The target is a bacterial ferredoxin: MANKAEKWADNAPGKFYIDMNCDNCGLCITEAPDNIREGEDHSYIFKQPANDAELQAMRNAMDSCPTESIGDDGE

The starting antibody Fv, numbered sequentially along each chain, is: VH: EVQLVQSGGGLVKPGGSLRLSCAASGITLSRYSMSWVRQAPGKGLEWVSVIRRTGSTYYADSVKGRFTISRDNSKNTLYLQMNSLRAEDTAVYYCARLGTGSRKREPNNYWGQGTLVTVSS VL: DIQMTQSPSSLSASVGDRVTITCRASQSILHFLNWYQQKPGKAPKLLIYAADRLQSGVPSRFSGSGSETEFTLTISSLHPDDFATYYCQQSLGKPPITFGQGTKVEIK

Modelled complex:
Amino acid sequence: MANKAEKWADNAPGKFYIDMNCDNCGLCITEAPDNIREGEDHSYIFKQPANDAELQAMRNAMDSCPTESIGDDGE
Amino acid sequence: EVQLVQSGGGLVKPGGSLRLSCAASGITLSRYSMSWVRQAPGKGLEWVSVIRRTGSTYYADSVKGRFTISRDNSKNTLYLQMNSLRAEDTAVYYCARLGTGSRKREPNNYWGQGTLVTVSS
Amino acid sequence: DIQMTQSPSSLSASVGDRVTITCRASQSILHFLNWYQQKPGKAPKLLIYAADRLQSGVPSRFSGSGSETEFTLTISSLHPDDFATYYCQQSLGKPPITFGQGTKVEIK
Repeated sequence: MANKAEKWADNAPGKFYIDMNCDNCGLCITEAPDNIREGEDHSYIFKQPANDAELQAMRNAMDSCPTESIGDDGE
Repeated sequence: EVQLVQSGGGLVKPGGSLRLSCAASGITLSRYSMSWVRQAPGKGLEWVSVIRRTGSTYYADSVKGRFTISRDNSKNTLYLQMNSLRAEDTAVYYCARLGTGSRKREPNNYWGQGTLVTVSS
Repeated sequence: DIQMTQSPSSLSASVGDRVTITCRASQSILHFLNWYQQKPGKAPKLLIYAADRLQSGVPSRFSGSGSETEFTLTISSLHPDDFATYYCQQSLGKPPITFGQGTKVEIK
């Protein structure tokens, strides 16, 4: 379960975040390439979803994350 | 302490229906992906269905269109509605939190006690 | 879909033996592999997660190794309590979630 108290600082502010449990597997980037980017040892959200297509892509990324490291209770 | 307590199994004729229940304590089901996994007598484990925390549901091909996974957050209970049952659906059904874990954190991995479903004429 | 193939399907061993079970994935699952132990009439019990991490409460004679497509569960010195069936399980992302067919470890 994603924990907003442990979210990475390089996430763009907003509803969605990636927490410190992320293993940097890249699956979330494949699902939401307009919002999630590879960092040094974790993925991070560089832009919050701006439309319905990006919001759906983010929900798909949440479903697909093996470590369940993507949360939606960031604010 | 986490407990997953199952109920609702039994003997049913082909074409019949059953609903399995899995009541949770010590864990809030709506915060996690929850699965059903079955095991036919003398056989291996077969994943049946998952409901994600987002509400998305997924099914094994062998049960699509016949089975429905759901949860009632107010009762902290997971369900599997099984319709159009066939002999090959005979199995012990487990509700499970199949937490993956990461190299950084130990998973939440919990199984119910299992419920036998027998589909026989 | 990601197929998981365990080897061997069964083995006979004596108390004190070193036991090795392998699991192959049809495509890379990185390190996202669980190993379970199951005894008759019981739910599976998690032994190893993330390919090589020991679950709390599991004896240290159990260990896991591997990544990508090739994984191994090792029991360094078999105990009477270890006669059981073992399953690998991939948990990389998208359903279907898949298990190996199982490896039964029996008394020689």

Every structure and effect on binding described here comes from computation rather than experiment.

## Mutant 1

Glutamate goes in place of VH Ser56, which hydrogen-bonds to the target's Asp63, and tyrosine in place of VL His31, which hydrogen-bonds to and rests against the target's Asp23. Predicted affinity is far lower. The model finds no reliable pose. Repulsion between VH Glu56 and Asp63 is plausible, but the tyrosine could also contribute.

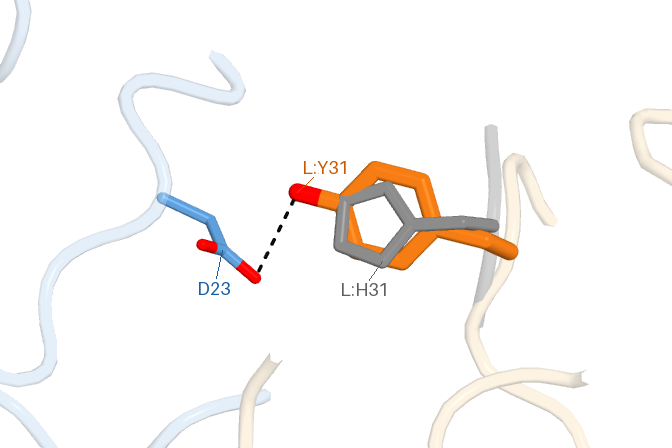
Tyrosine in place of VL His31 near Asp23, with the old side chain gray, the new one orange and the target blue. These views use one predicted model apiece and draw its polar contacts as dashes; some don't hold up in repeat predictions, and the text doesn't count them.

## Mutant 2

Glutamate in place of VH Ser56 is now paired with serine in place of VH Arg105, which touches the target's Asn21 and forms salt bridges with its Glu6 and Asp19. The pair is predicted to impair binding. Again the pose is uncertain, and suspicion falls on the shared glutamate.

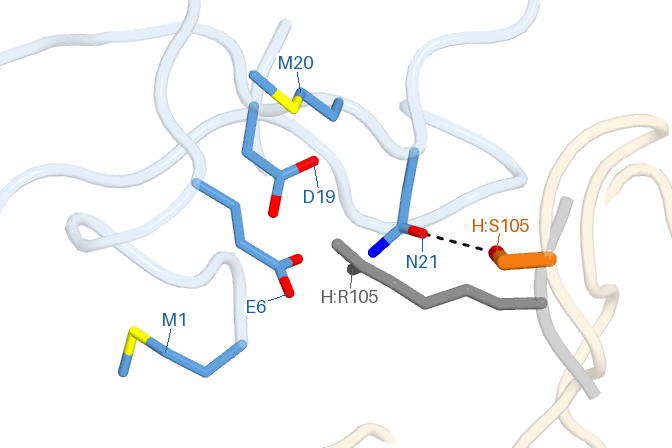
Serine in place of VH Arg105, with the target's Glu6, Asp19 and Asn21.

## Mutant 3

Leucine goes in place of VH Tyr32, which lies against the target's Met1, and lysine in place of VH Arg52, which contacts the target's Asp63 and hydrogen-bonds to its backbone. This is predicted to be beneficial, and the mutant becomes the incumbent. VH Lys52 keeps the arginine's contacts, VH Leu32 makes no lasting contact, and VL Lys94 settles against the target's Ser64. A subtly better fit is possible, but neither mutation can be credited alone.

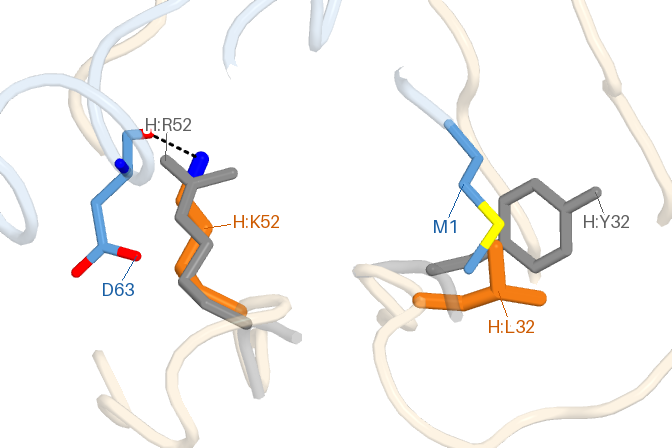
Lysine in place of VH Arg52 and leucine in place of VH Tyr32, with the target's Asp63 and Met1.

## Mutant 4

This mutant has aspartate in place of VH Ser30, which makes no stable contact; tryptophan in place of VL Phe32, which covers the target's Cys25, Pro66 and Thr67; and glycine in place of VL Lys94, which pairs with the target's Glu31 and touches its Ser64. It is less likely to bind, by the model. The tryptophan trades Cys25 for Asp23, the other new residues make no lasting contact, and VH Arg103 loses its backbone hydrogen bond to Asp23. The larger ring may disturb its neighbours.

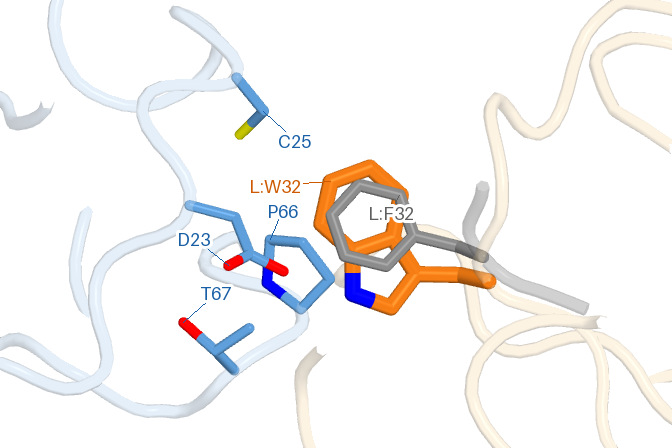
Tryptophan in place of VL Phe32, with the target's Asp23, Cys25, Pro66 and Thr67.

## Mutant 5

Threonine goes in place of VH Arg31, histidine in place of VH Lys104, and proline in place of VL Leu92. The originals respectively touch the target's Met1, hydrogen-bond to its Cys22 backbone and lean on its Leu27. The set is predicted to be neutral. The histidine keeps the Cys22 bond and adds one to Asp23, perhaps offsetting looser packing by the threonine and proline.

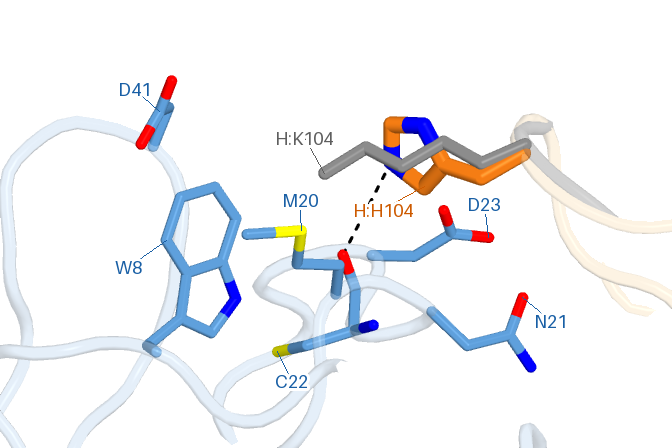
Histidine in place of VH Lys104, with the target's Cys22 and Asp23.

## Mutant 6

Here we have alanine in place of VH Tyr58, which grazes the target's Asp63; proline in place of VH Arg105, which engages its Glu6 and Asn21; and arginine in place of VL Leu92, beside its Leu27. Predicted affinity is lower. The arginine still meets Leu27, but the alanine and proline lose contact. VH Ser102 and VH Arg103 give up hydrogen bonds to Asn21 and Asp23, so the proline may be distorting CDR-H3.

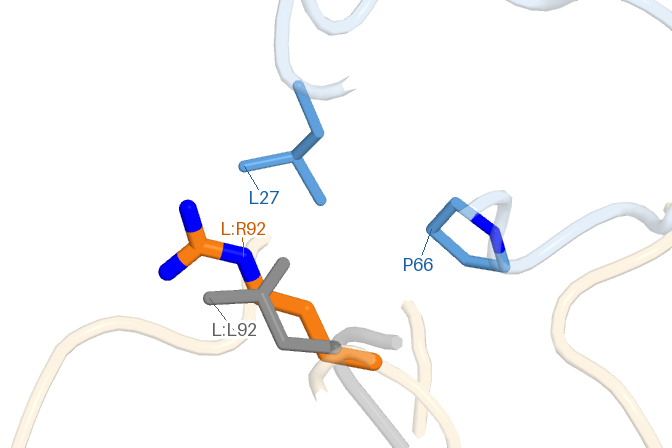
Arginine in place of VL Leu92, with the target's Leu27 and Pro66.

## Mutant 7

Glycine goes in place of VH Arg53, which contacts the target's Glu68 and Ile70 backbone, and asparagine in place of VH Ser102, which hydrogen-bonds to its Asn21 and touches its Thr67. These mutations are predicted to be tolerated, with no gain. The glycine loses contact, while the asparagine holds the Asn21 backbone and reaches Asp23. A new salt bridge from VH Arg31 to the target's Asp73 may compensate.

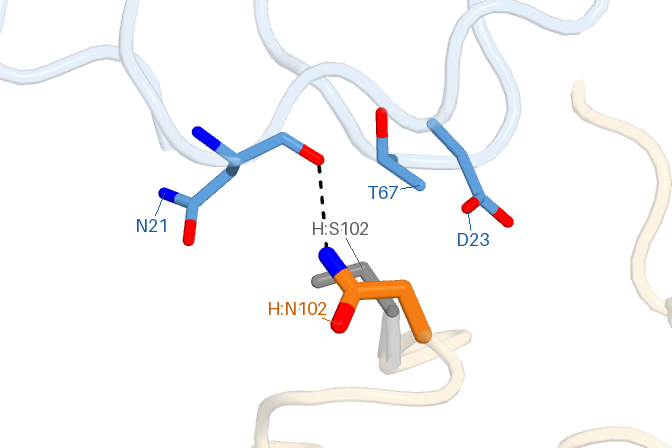
Asparagine in place of VH Ser102, with the target's Asn21, Asp23 and Thr67.

## Mutant 8

Phenylalanine goes in place of VH Gly101, which skims the target's Thr67, and aspartate in place of both VL Leu92, against its Leu27, and VL Gly93, near its Asp63, Ser64 and Pro66. The combination is predicted to be severely damaging. No dependable pose emerges. Extra carboxylates probably suit this acidic target poorly, and replacing the glycines may crowd or strain the loops.

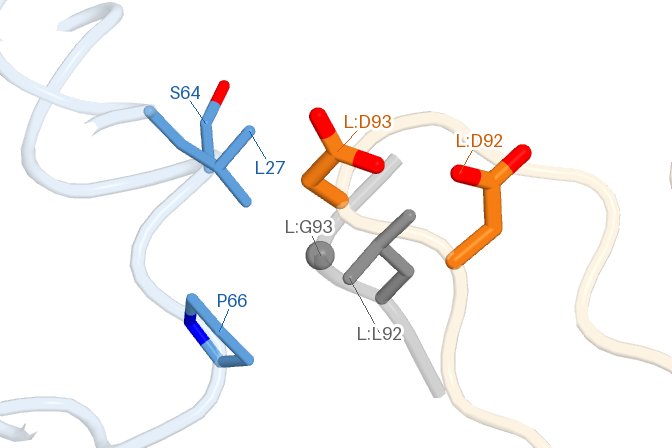
Aspartate in place of VL Leu92 and VL Gly93, with the target's Leu27, Ser64 and Pro66.

## Mutant 9

Aspartate in place of VH Arg97, which pairs with the target's Glu68, accompanies alanine in place of VH Arg105, the partner of its Glu6 and Asn21. Predicted affinity is essentially unchanged. Both salt bridges vanish, while VH Arg31 gains one with the target's Asp73. Those charge pairs seem replaceable, which strengthens the case against the glutamate in mutant 2.

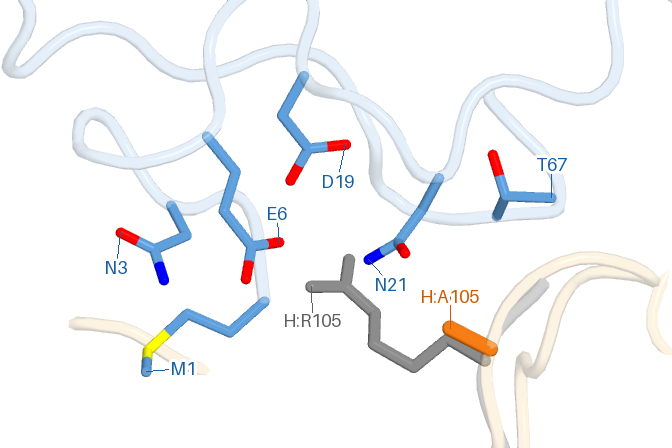
Alanine in place of VH Arg105, with the target's Glu6, Asp19 and Asn21.

## Mutant 10

Tyrosine goes in place of both VL Leu30, which rests on the target's Cys25, and VL His31, which engages its Asp23. The mutant is less likely to bind, by the model. VL Tyr31 preserves the Asp23 contacts, but VL Tyr30 leaves Cys25 and only brushes the target's Leu27, which VL Leu92 no longer packs against. The added bulk may unseat VL.

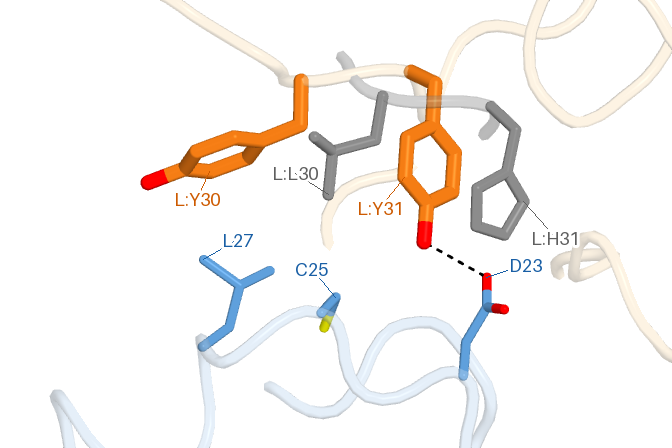
Tyrosine in place of VL Leu30 and VL His31, with the target's Asp23, Cys25 and Leu27.

## Mutant 11

Glycine goes in place of VH Ser102, which contacts the target's Asn21 and Thr67. Phenylalanine goes in place of both VH Arg103, whose backbone bonds to the target's Asp23, and VH Arg105, which engages its Glu6 and Asn21. This is predicted to be deleterious. Both phenylalanines pack against Asn21 and bond to it through their backbones, but the serine's hydrogen bonds disappear and VL loses packing on the target's Asp23 and Leu27. Aromatic rings may be poor substitutes for positive charge on this polar surface.

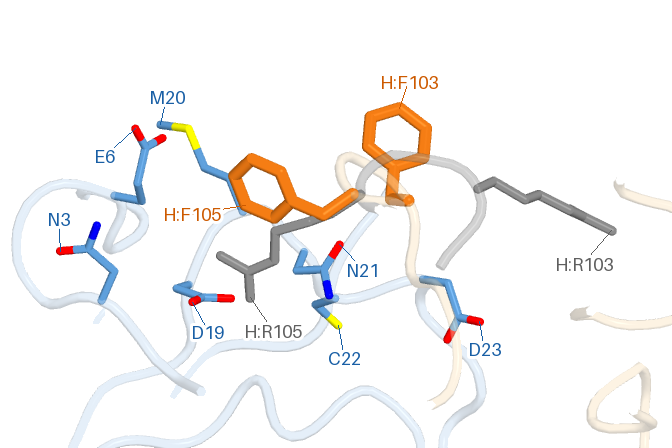
Phenylalanine in place of VH Arg103 and VH Arg105, with the target's Glu6, Asn21 and Asp23.

## Mutant 12

Asparagine goes in place of VH Ser33, which hydrogen-bonds to the target's Glu68, and glutamate in place of VH Gly101, at the edge of its Thr67. The pair is predicted to be neutral. The asparagine keeps the bond and adds packing, while VL Lys94 loses its salt bridge to the target's Glu31. The glutamate scarcely meets the target, which may be why its charge is tolerated.

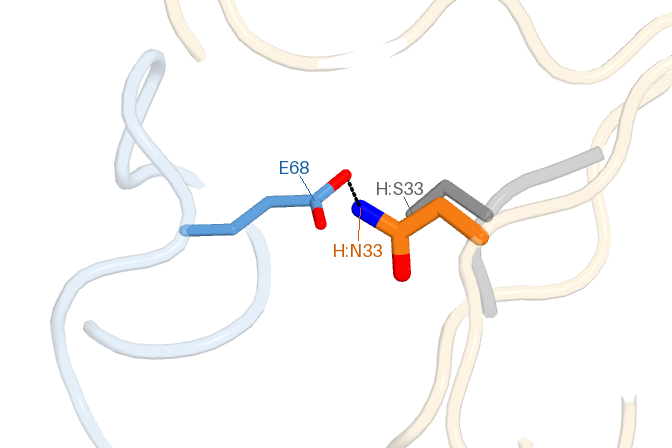
Asparagine in place of VH Ser33, with the target's Glu68.

## Mutant 13

This mutant carries valine in place of VH Thr100, which hydrogen-bonds to the backbone of the target's Pro66, and isoleucine in place of VL Leu92, against its Leu27. It is predicted to improve binding and takes over as the incumbent. The valine packs against Pro66, and the isoleucine stays on Leu27. Nonpolar contact may suit the proline better than a hydroxyl does, though the mutations are not separated.

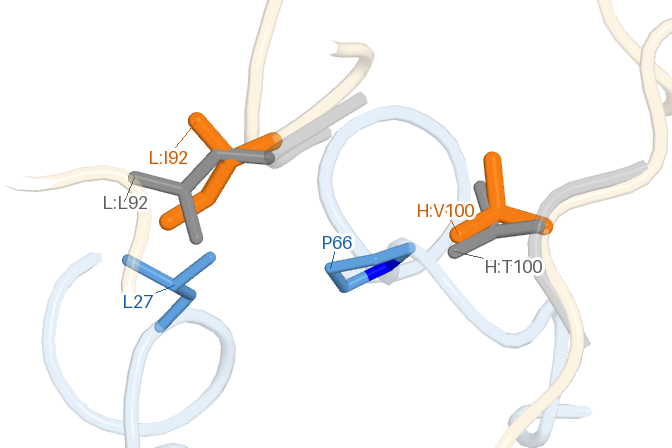
Isoleucine in place of VL Leu92 and valine in place of VH Thr100, with the target's Leu27 and Pro66.

## Mutant 14

Arginine goes in place of both VH Lys52, at the target's Asp63, and VH Lys104, which hydrogen-bonds to its Met20 and Cys22 backbone. Asparagine goes in place of VL Phe32, over the target's Cys25, Pro66 and Thr67. Predicted affinity is much lower. The model cannot place the antibody with confidence. Since the starting design docks with VH Arg52, losing the phenylalanine's packing is a likelier cause, although VH Arg104 is not excluded.

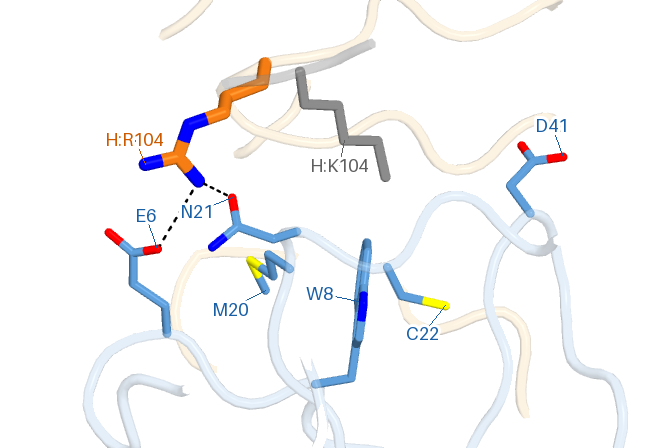
Arginine in place of VH Lys104, with the target's Met20, Asn21 and Cys22.

## Mutant 15

Arginine goes in place of VH Tyr58, now hydrogen-bonded to the target's Asp63, and valine in place of VH Lys104, the donor to its Met20 and Cys22 backbone. The result is far less likely to bind, by the model. The arginine finds no stable partner, and the valine merely rests on the target's Asn21. Lost hydrogen bonds at either site could account for this.

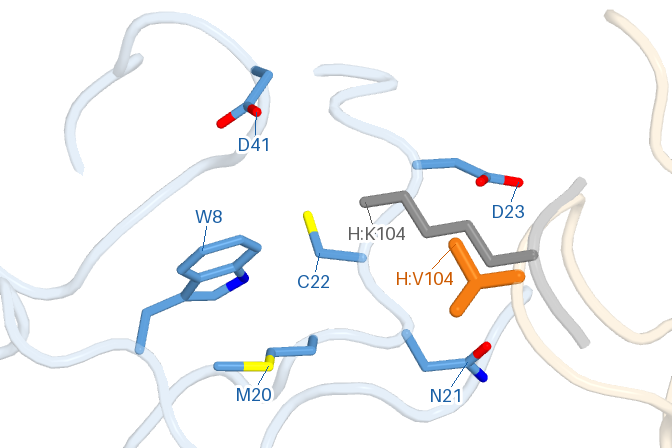
Valine in place of VH Lys104, with the target's Met20, Asn21 and Cys22.

## Mutant 16

Histidine goes in place of VH Arg53, which bonds to the target's Ile70 backbone, and aspartate in place of VH Thr54, which packs against its Met62 and Asp63 and hydrogen-bonds to its Arg59 and Asp63. These are predicted to be strongly deleterious. The histidine only grazes Met62, the aspartate disengages, and VH Ser56 loses its bond to Asp63. Since mutant 7 tolerates losing the arginine, a carboxylate beside Asp63 is the likelier problem.

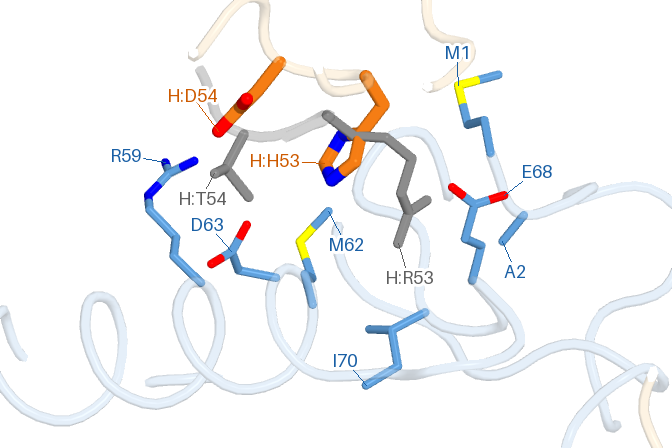
Histidine in place of VH Arg53 and aspartate in place of VH Thr54, with the target's Arg59, Met62, Asp63 and Ile70.

## Mutant 17

Arginine goes in place of VH Lys104, at the target's Met20 and Cys22 backbone; glycine in place of VH Pro107, which has no lasting contact; and leucine in place of VL Ile92, against the target's Leu27. The set is predicted to be advantageous and becomes the incumbent. The arginine packs against the target's Asn21 and hydrogen-bonds to its Cys22 and Asp41 backbone. The leucine touches Leu27 only lightly, and the glycine makes no stable contact. The guanidinium's reach may help, as may a more flexible loop, and the result points further toward VL Asn32 as the trouble in mutant 14.

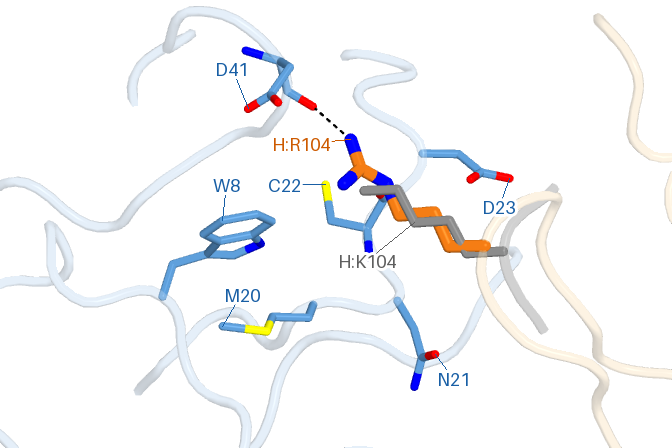
Arginine in place of VH Lys104, with the target's Asn21, Cys22 and Asp41.

## What this ferredoxin wants

Mutant 17 is the best design overall, with far higher predicted affinity than the start and a moderately confident modelled interface. It carries Leu32, Lys52, Val100, Arg104 and Gly107 in VH, while VL is back to its original sequence.

Final design: VH: EVQLVQSGGGLVKPGGSLRLSCAASGITLSRLSMSWVRQAPGKGLEWVSVIKRTGSTYYADSVKGRFTISRDNSKNTLYLQMNSLRAEDTAVYYCARLGVGSRRREGNNYWGQGTLVTVSS VL: DIQMTQSPSSLSASVGDRVTITCRASQSILHFLNWYQQKPGKAPKLLIYAADRLQSGVPSRFSGSGSETEFTLTISSLHPDDFATYYCQQSLGKPPITFGQGTKVEIK

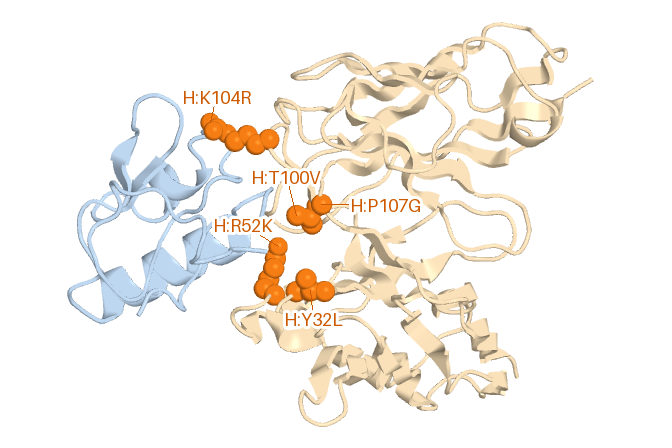
The final complex, with the target pale blue, the binder pale orange and side chains that differ from the start as orange spheres.

The predictions favor surrounding the target's Asp63 with hydrogen-bond donors: VH Lys52, Thr54, Ser56 and Tyr58. At the target's Asn21 to Asp23 loop, they favor a donor side chain at VH 104, arginine in the best design, supported by VH Ser102, VH Arg103 and VL His31. Around the target's Cys25, Leu27, Pro66 and Thr67, they favor moderately sized nonpolar residues: VL Leu30, VL Phe32, leucine or isoleucine at VL 92, and VH Val100. The salt bridges of VH Arg97 and VH Arg105 appear less important.

The predictions argue against carboxylates at VH 54, VH 56, VL 92 and VL 93, bulkier rings in CDR-L1, a small polar residue at VL 32, and stripping the donors from CDR-H3. Each preference is an inference, because every mutant changes several positions together.